# Mutations in a minibinder against an Archaeoglobales PIN domain protein

The target was a putative nucleic acid-binding protein from Archaeoglobales that contains a PIN domain.

Target sequence: MPDRVVFDSSVIAAIFFGEEGVAEVAEKIVEESGRIYTVDFAVAEITNVAWKKVVFEKENRELVKLALEKSIEFIDSVCEVLSSEELYESAFRISVEKGLTAYDSFFIAASEKLAAPLATADRRLYEKAENAILVSNQG

Starting binder sequence: EEEEEELRNEARRAFRAFRKAFRRLFRLVNSGGSFDDIFEAYILFNFLFFLYSSPVKALRRRRRRRR

Predicted structure:
Amino acid sequence: MPDRVVFDSSVIAAIFFGEEGVAEVAEKIVEESGRIYTVDFAVAEITNVAWKKVVFEKENRELVKLALEKSIEFIDSVCEVLSSEELYESAFRISVEKGLTAYDSFFIAASEKLAAPLATADRRLYEKAENAILVSNQG
Amino acid sequence: EEEEEELRNEARRAFRAFRKAFRRLFRLVNSGGSFDDIFEAYILFNFLFFLYSSPVKALRRRRRRRR
């Protein structure tokens, strides 16, 4: 496993909200990697995941809130958080060059800055990133 | 090293345990389980999350010394 890895929001969400197989793959990367990085607005993206769980999937609000709180605790204590303010020029370039959203491109920008693979559960992002690990339930 | 591998194994075991505990807590709340059962499951989940986060934080400190 790599010494440094960048997690996007999909991987963090998989740990706390995802199906068991995907979550276990993500956790193996946590335990086997040296240092884990993410971008500051991952907090906002995971909050949106939690909101969808309650509003659209009708999951229990208090349990979803608990899972969200633990997700944030994971980011604050386990991850090293890069500022989007330091990445936005690269993210803009990448988004235009690769045809990705600006949001997704920040994670690739972090991966480039650190010379570290991007772990993602999003297959489309995996396919466009040059140095990535797909986190999926392979069985 | 061997200390790091032990921390990784501890984290792996704790991860599986806290995920299982959360699923149990989720089922109890949704099925209308007793207050005592829900409270016990809630306490267990939080304890197991602590057991997961502790070794992971230790791994990060070892890997980040002298930033």

All structures and binding effects here were computed, and would need to be confirmed by experiment.

## Design 1: R12->Y and F26->I

For R12->Y with F26->I, the prediction was weaker binding than the parent, the best design so far and here the starting sequence. In the binder's first helix, R12 had formed a salt bridge with target E31, while F26 lay against target E59 and L63. The variant could not be placed reliably. Losing the charge or the aromatic ring could have been responsible, and neither mutation was kept.

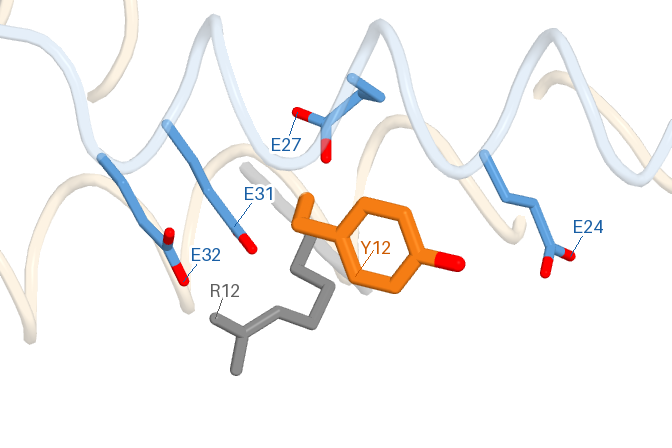
R12->Y is overlaid on the parent's pose near target E27 and E31, with the old side chain gray, the new one orange and target residues blue. Each close-up shows one of several predicted models, with close polar atoms joined by dashes; some don't hold up in repeat predictions, and the text doesn't count them.

## Design 2: R23->V and N46->Y

The variant carrying R23->V and N46->Y was predicted to bind less tightly than the parent. Binder R23 had paired with target E20, and N46, in the second helix, had hydrogen-bonded to target K70. Valine cannot form a salt bridge, and tyrosine may have been too long to replace asparagine, but the pose was too uncertain to tell which mattered.

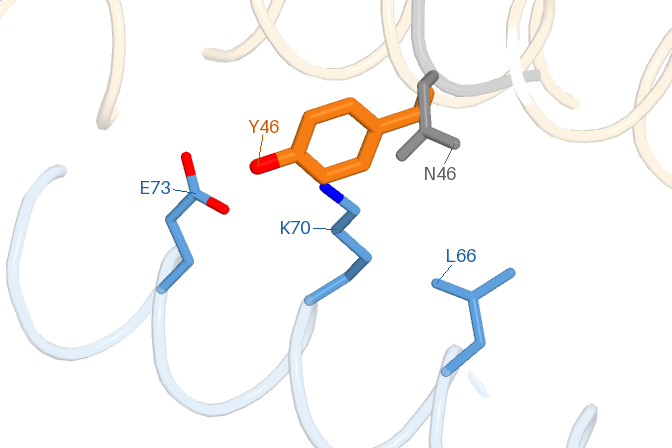
N46->Y is overlaid on the parent's pose near target L66, K70 and E73.

## Design 3: F22->M and R67->E

With F22->M and R67->E, the modelled binder held the target more firmly. Binder F22 had rested on target L63 and A67, whereas M22 met target F16. In the binder's terminal loop, R67 had grazed the like-charged target R35, and E67 formed a salt bridge with it.

The pose also shifted. Binder R16 gained a salt bridge to target E31, R12 traded its own for a hydrogen bond to that residue's backbone, and binder F15 left target I15 and A23 for V30. The gain could not be assigned to either mutation, and both passed into the new parent.

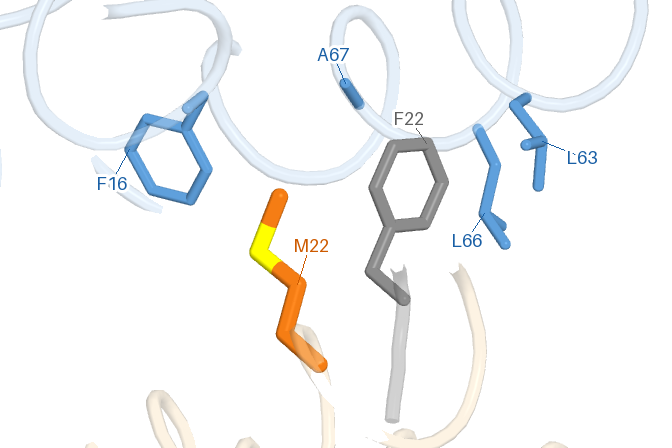
F22->M is shown with target F16, L63, L66 and A67.

## Design 4: R23->M

R23->M was expected to weaken the complex. Binder R23 had both leaned on target E20 and formed a salt bridge with it, and the variant had no dependable pose. Methionine is long and flexible but neutral, which suggested that reach could not substitute for charge.

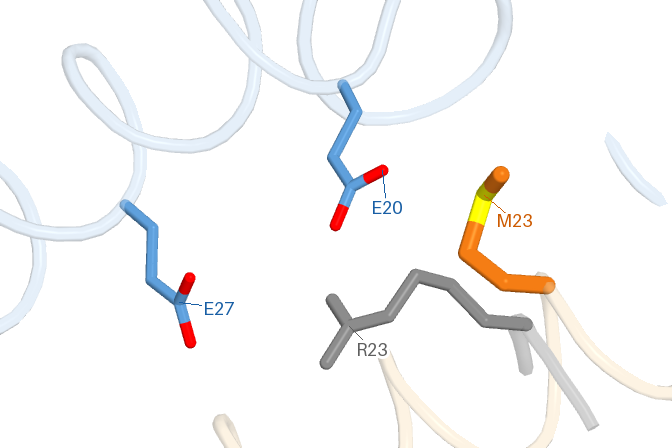
R23->M is shown with target E20 and E27.

## Design 5: L25->P and F26->M

The prediction for L25->P with F26->M was much weaker binding. Binder L25 had only brushed target L66, while F26 covered target L63 and A67. No reliable placement emerged. Proline lacks the backbone NH that a helix needs and may have distorted the first helix, although loss of the neighboring ring could also have contributed.

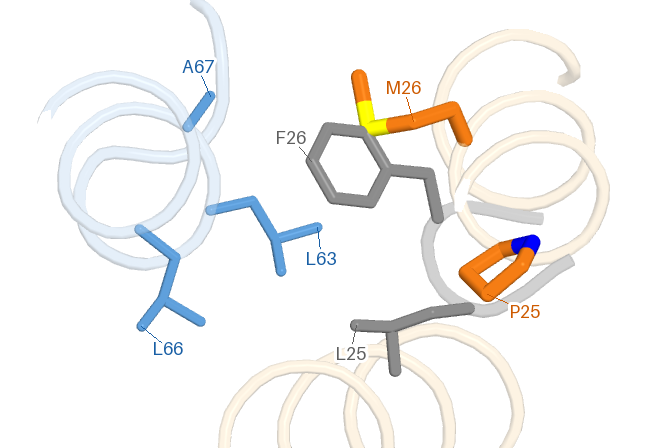
L25->P and F26->M are shown with target L63, L66 and A67.

## Design 6: F26->H and F45->L

Together, F26->H and F45->L were predicted to bind less tightly than the parent. Binder H26 kept the contact with target L63 but lost A67. In the second helix, F45 had lain along target K70, whereas L45 touched target L66 instead. Both replacements offered less nonpolar surface, a plausible reason for the decline.

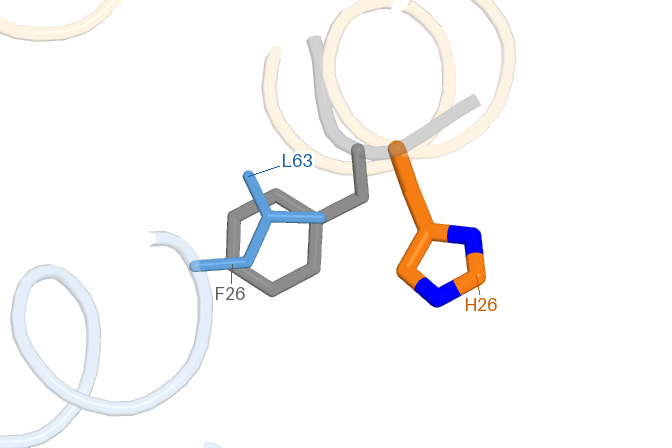
F26->H is shown near target L63, with the parent overlaid on the new pose.

## Design 7: V56->A and E67->K

With V56->A and E67->K, the binder held the target less firmly in the model. Binder V56 had nestled against target V78, and E67 had paired with target R35. Alanine offered less hydrophobic bulk and lysine the opposite charge. Either might explain the loss, though the variant's position remained unresolved.

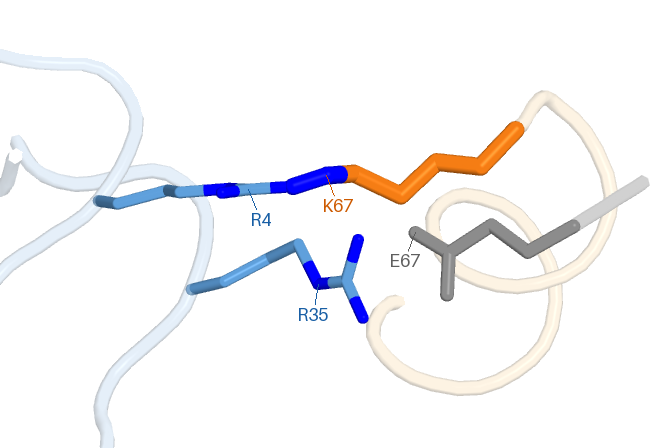
E67->K is shown with target R4 and R35.

## Design 8: R23->Y

R23->Y was expected to loosen the complex. Tyrosine could offer a hydrogen bond, but could not reproduce the ion pair between binder R23 and target E20, and the pose was uncertain. As with methionine, the missing charge seemed the likeliest cause.

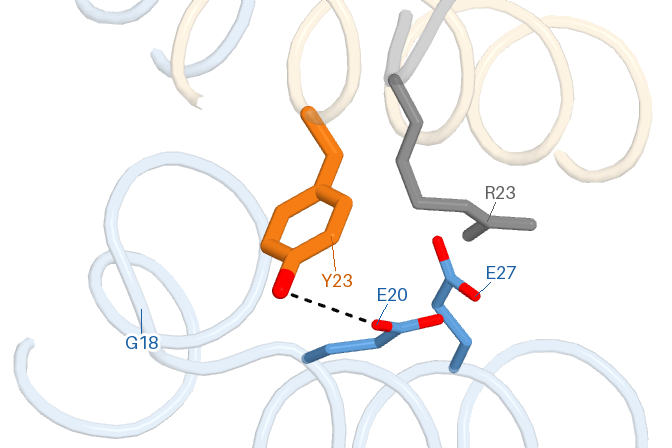
R23->Y is shown with target G18, E20 and E27.

## Design 9: F45->Y

For F45->Y, the predicted effect was stronger binding. The binder's ring still lay along target K70, and tyrosine added a hydrogen bond to the backbone of target L66. Gaining a polar anchor while preserving the aromatic contact probably explained the improvement, which came even though binder R19 and R23 lost their salt bridges to target E20. This design became the parent.

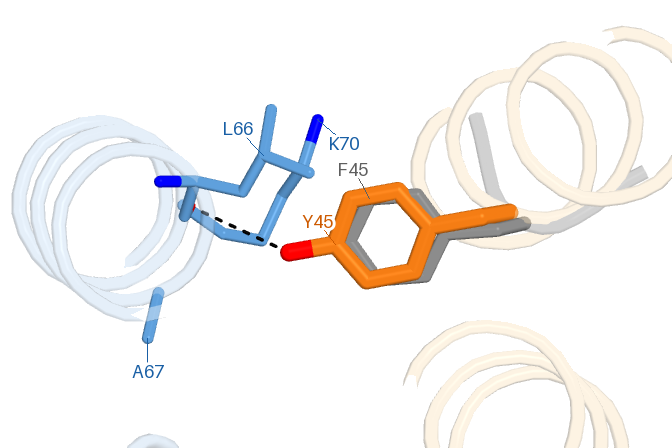
F45->Y is shown with target L66, A67 and K70.

## Design 10: R12->E and F26->M

The variant with R12->E and F26->M was predicted to bind far less tightly than the parent, and could not be positioned with confidence. Binder R12 had lain against target E31 and hydrogen-bonded to its backbone, while F26 touched target L63. Glutamate beside E31 would invite repulsion, but its effect could not be separated from the loss of the ring.

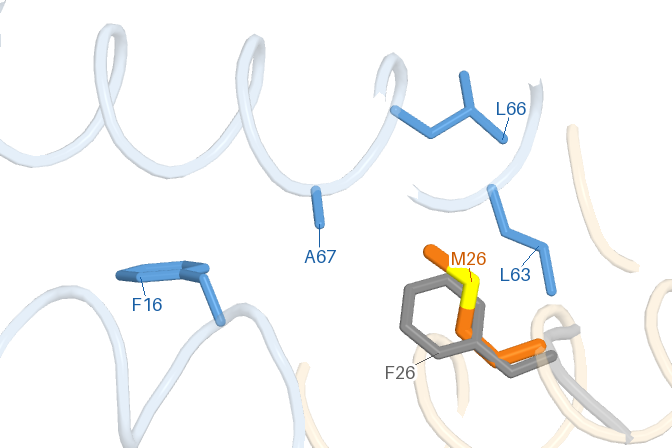
F26->M is overlaid on the parent's pose near target F16, L63, L66 and A67.

## Design 11: F18->H and S53->R

With F18->H and S53->R, the binder's computed hold on the target was much weaker. Binder F18 had rested against target F16 and K70, and S53 had lightly touched target S77 and V78. Histidine may have been too polar for the first site, or arginine too bulky for the second. Without a trustworthy pose, both remained conjectures.

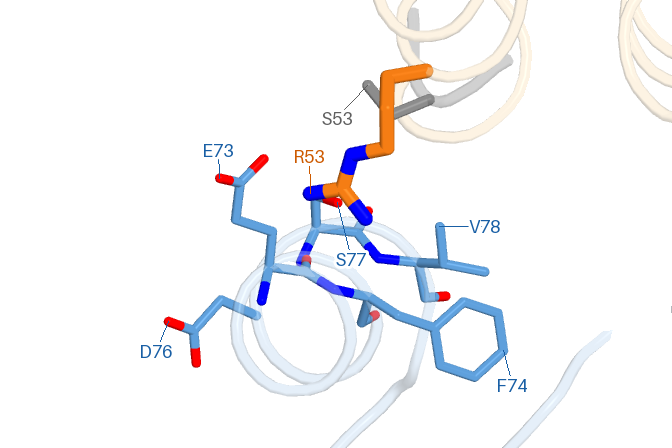
S53->R is overlaid on the parent's pose near target F74, S77 and V78.

## Design 12: R23->Q

R23->Q was expected to weaken the complex greatly, and the variant's placement was unreliable. In this parent, binder R23 only grazed target E27, so direct contacts did not explain the size of the loss. Longer-range attraction to the target's glutamates may have mattered, consistent with the other neutral replacements at this position.

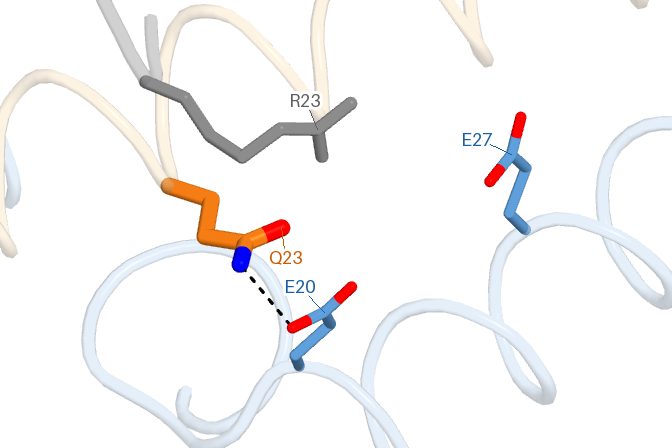
R23->Q is shown with target E20 and E27.

## Design 13: R23->K and R60->I

The prediction for R23->K with R60->I was improved binding. Binder K23 preserved the positive charge and lightly touched target E20 and E24 in place of E27. In the second helix, I60 gave up the arginine's hydrogen bond to the backbone of target S77 and merely brushed S77 and V78. These faint contacts did not account for the gain. Both mutations were carried forward.

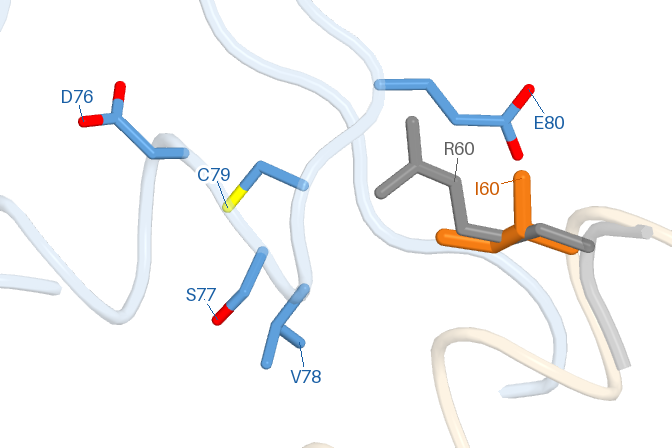
R60->I is shown with target S77, V78 and E80.

## Design 14: F26->H and Y52->H

Together, F26->H and Y52->H were predicted to bind far less tightly than the parent. Binder F26 had contacted target L63, and Y52 had covered target F74 and V78. The variant found no convincing pose. Smaller, more polar rings probably suited these hydrophobic surfaces poorly, though the share of each was unknown.

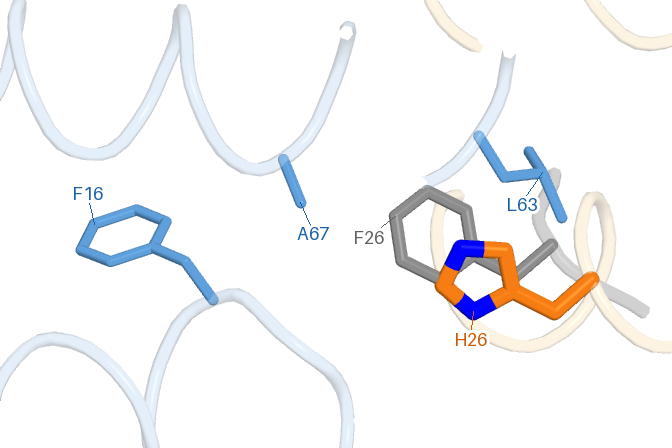
F26->H is overlaid on the parent's pose near target F16, L63 and A67.

## Design 15: R19->M

With R19->M, the modelled binder held the target much less firmly. Binder R19 had hydrogen-bonded to the backbone of target I15 and formed a salt bridge with target E27. Methionine could do neither and settled against target F16. The pose shifted, with binder F18 losing target F16 and binder F15 losing target E27. The arginine's polar contacts had apparently helped keep the first helix in register.

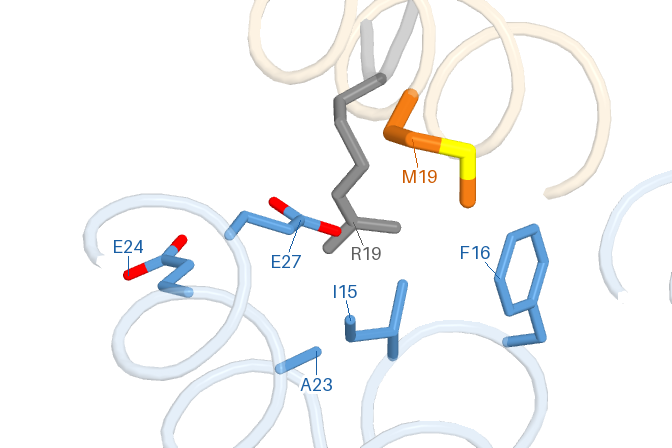
R19->M is shown with target I15, F16 and E27.

## Design 16: R19->K and K57->Q

R19->K with K57->Q was expected to strengthen the complex. Binder K19 retained both the backbone hydrogen bond to target I15 and the salt bridge to target E27. Binder Q57 stayed against target S77 and added a hydrogen bond to its backbone. Elsewhere, binder F15 gained target E31 and F26 gained target L66, while F49 lost target F16. The new hydrogen bond may have helped, but neither mutation was tested alone. Both entered the parent.

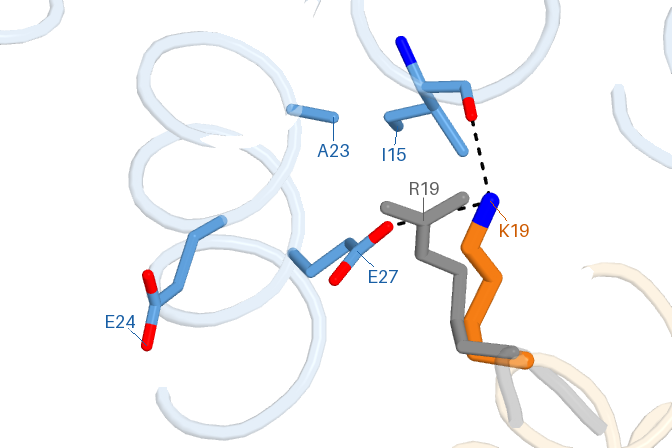
R19->K is shown with target I15, A23, E24 and E27.

## Design 17: S31->A

For S31->A, predicted binding was essentially unchanged. Neither serine nor alanine at this position in the binder's first helix made a lasting contact with the target, which probably explained the indifference. The parent kept its serine.

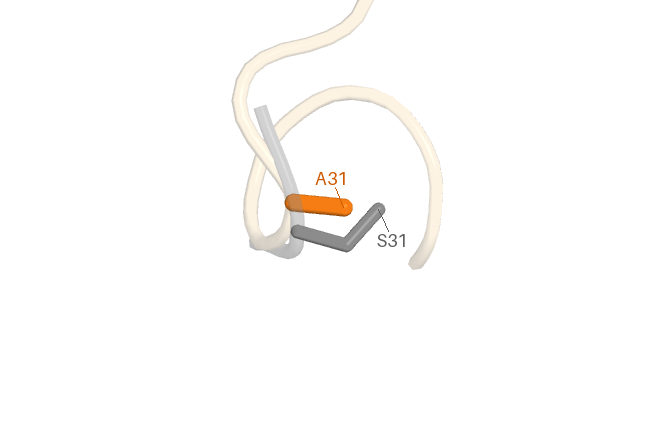
S31->A is shown with no target residue close enough to be drawn.

## Design 18: R16->Y and Y52->H

The variant with R16->Y and Y52->H was predicted to bind far less tightly than the parent, and its pose was unresolved. The mutations removed the charge through which binder R16 paired with target E31 and shrank the ring that lay on target F74 and V78. Both designs containing Y52->H fared much worse, but each carried another plausible cause.

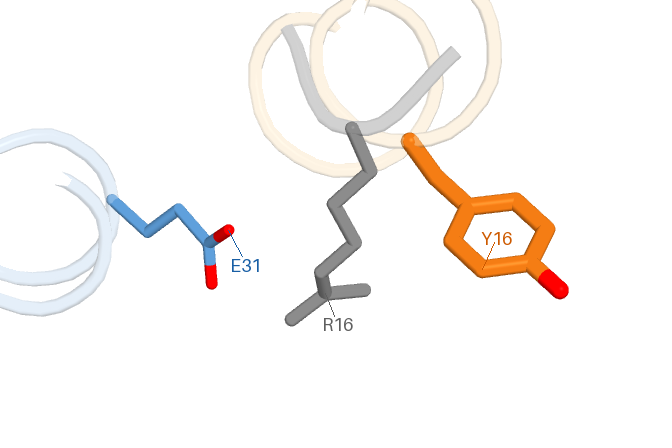
R16->Y is overlaid on the parent's pose near target E31.

## Design 19: K19->M and N30->M

With K19->M and N30->M, the binder's computed grip was much looser. Binder M30 lay against target L63, which asparagine had only skimmed along with target N60. Binder M19 again turned to target F16, giving up the links to target I15 and E27, and the shifted pose separated binder R12 from target E31. The resemblance to design 15 pointed to position 19 as the likely cause.

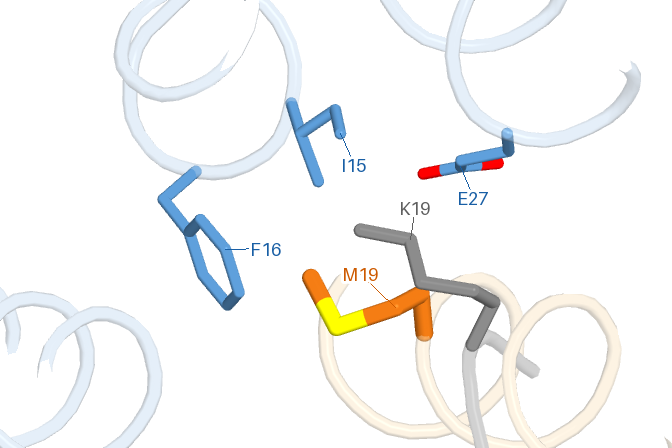
K19->M is shown with target I15, F16 and E27.

## What the predictions favored

Design 16 was the best overall, with a confidently modelled interface and far better predicted binding than the start. It carried R19->K, F22->M, R23->K, F45->Y, K57->Q, R60->I and R67->E.

Final binder sequence: EEEEEELRNEARRAFRAFKKAMKRLFRLVNSGGSFDDIFEAYILYNFLFFLYSSPVQALIRRRRRRE

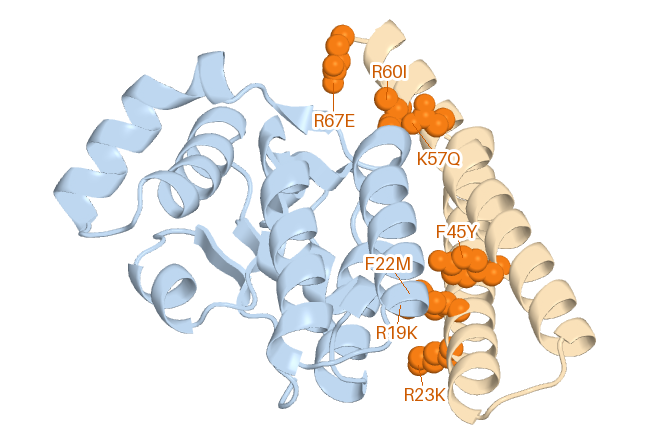
The final complex shows the target in pale blue and the binder in pale orange, with side chains that differ from the start as orange spheres.

The predictions favored positive charge along the binder's first helix, facing the target's glutamates. Single mutations gave the clearest evidence at position 19, which linked target I15 and E27, and at position 23, despite its light contacts. Arginine or lysine served at both. Binder R12 and R16 engaged target E31, while the binder's far end suited the opposite charge, with E67 facing target R35.

Nonpolar contacts carried much of the rest. Binder F15 lay on target E27, V30 and E31; binder F18 and M22 on target F16; binder F26 on target L63, L66 and A67; and binder F49, Y52 and V56 on the target's F74 and V78 patch. Hydrogen bonds supplemented them, from binder Y45 and Q57 to the backbones of target L66 and S77, and from binder N46 to target K70. Of these, only the benefit of tyrosine at 45 was isolated.

The changes most clearly disfavored were neutral replacements at binder positions 19 and 23. On the weaker evidence of paired mutations, the predictions also argued against losing the positive charge at 12 or 16, reversing the charge at 67, placing proline within the first helix, or giving up the large aromatic side chains at 18, 26 and 52.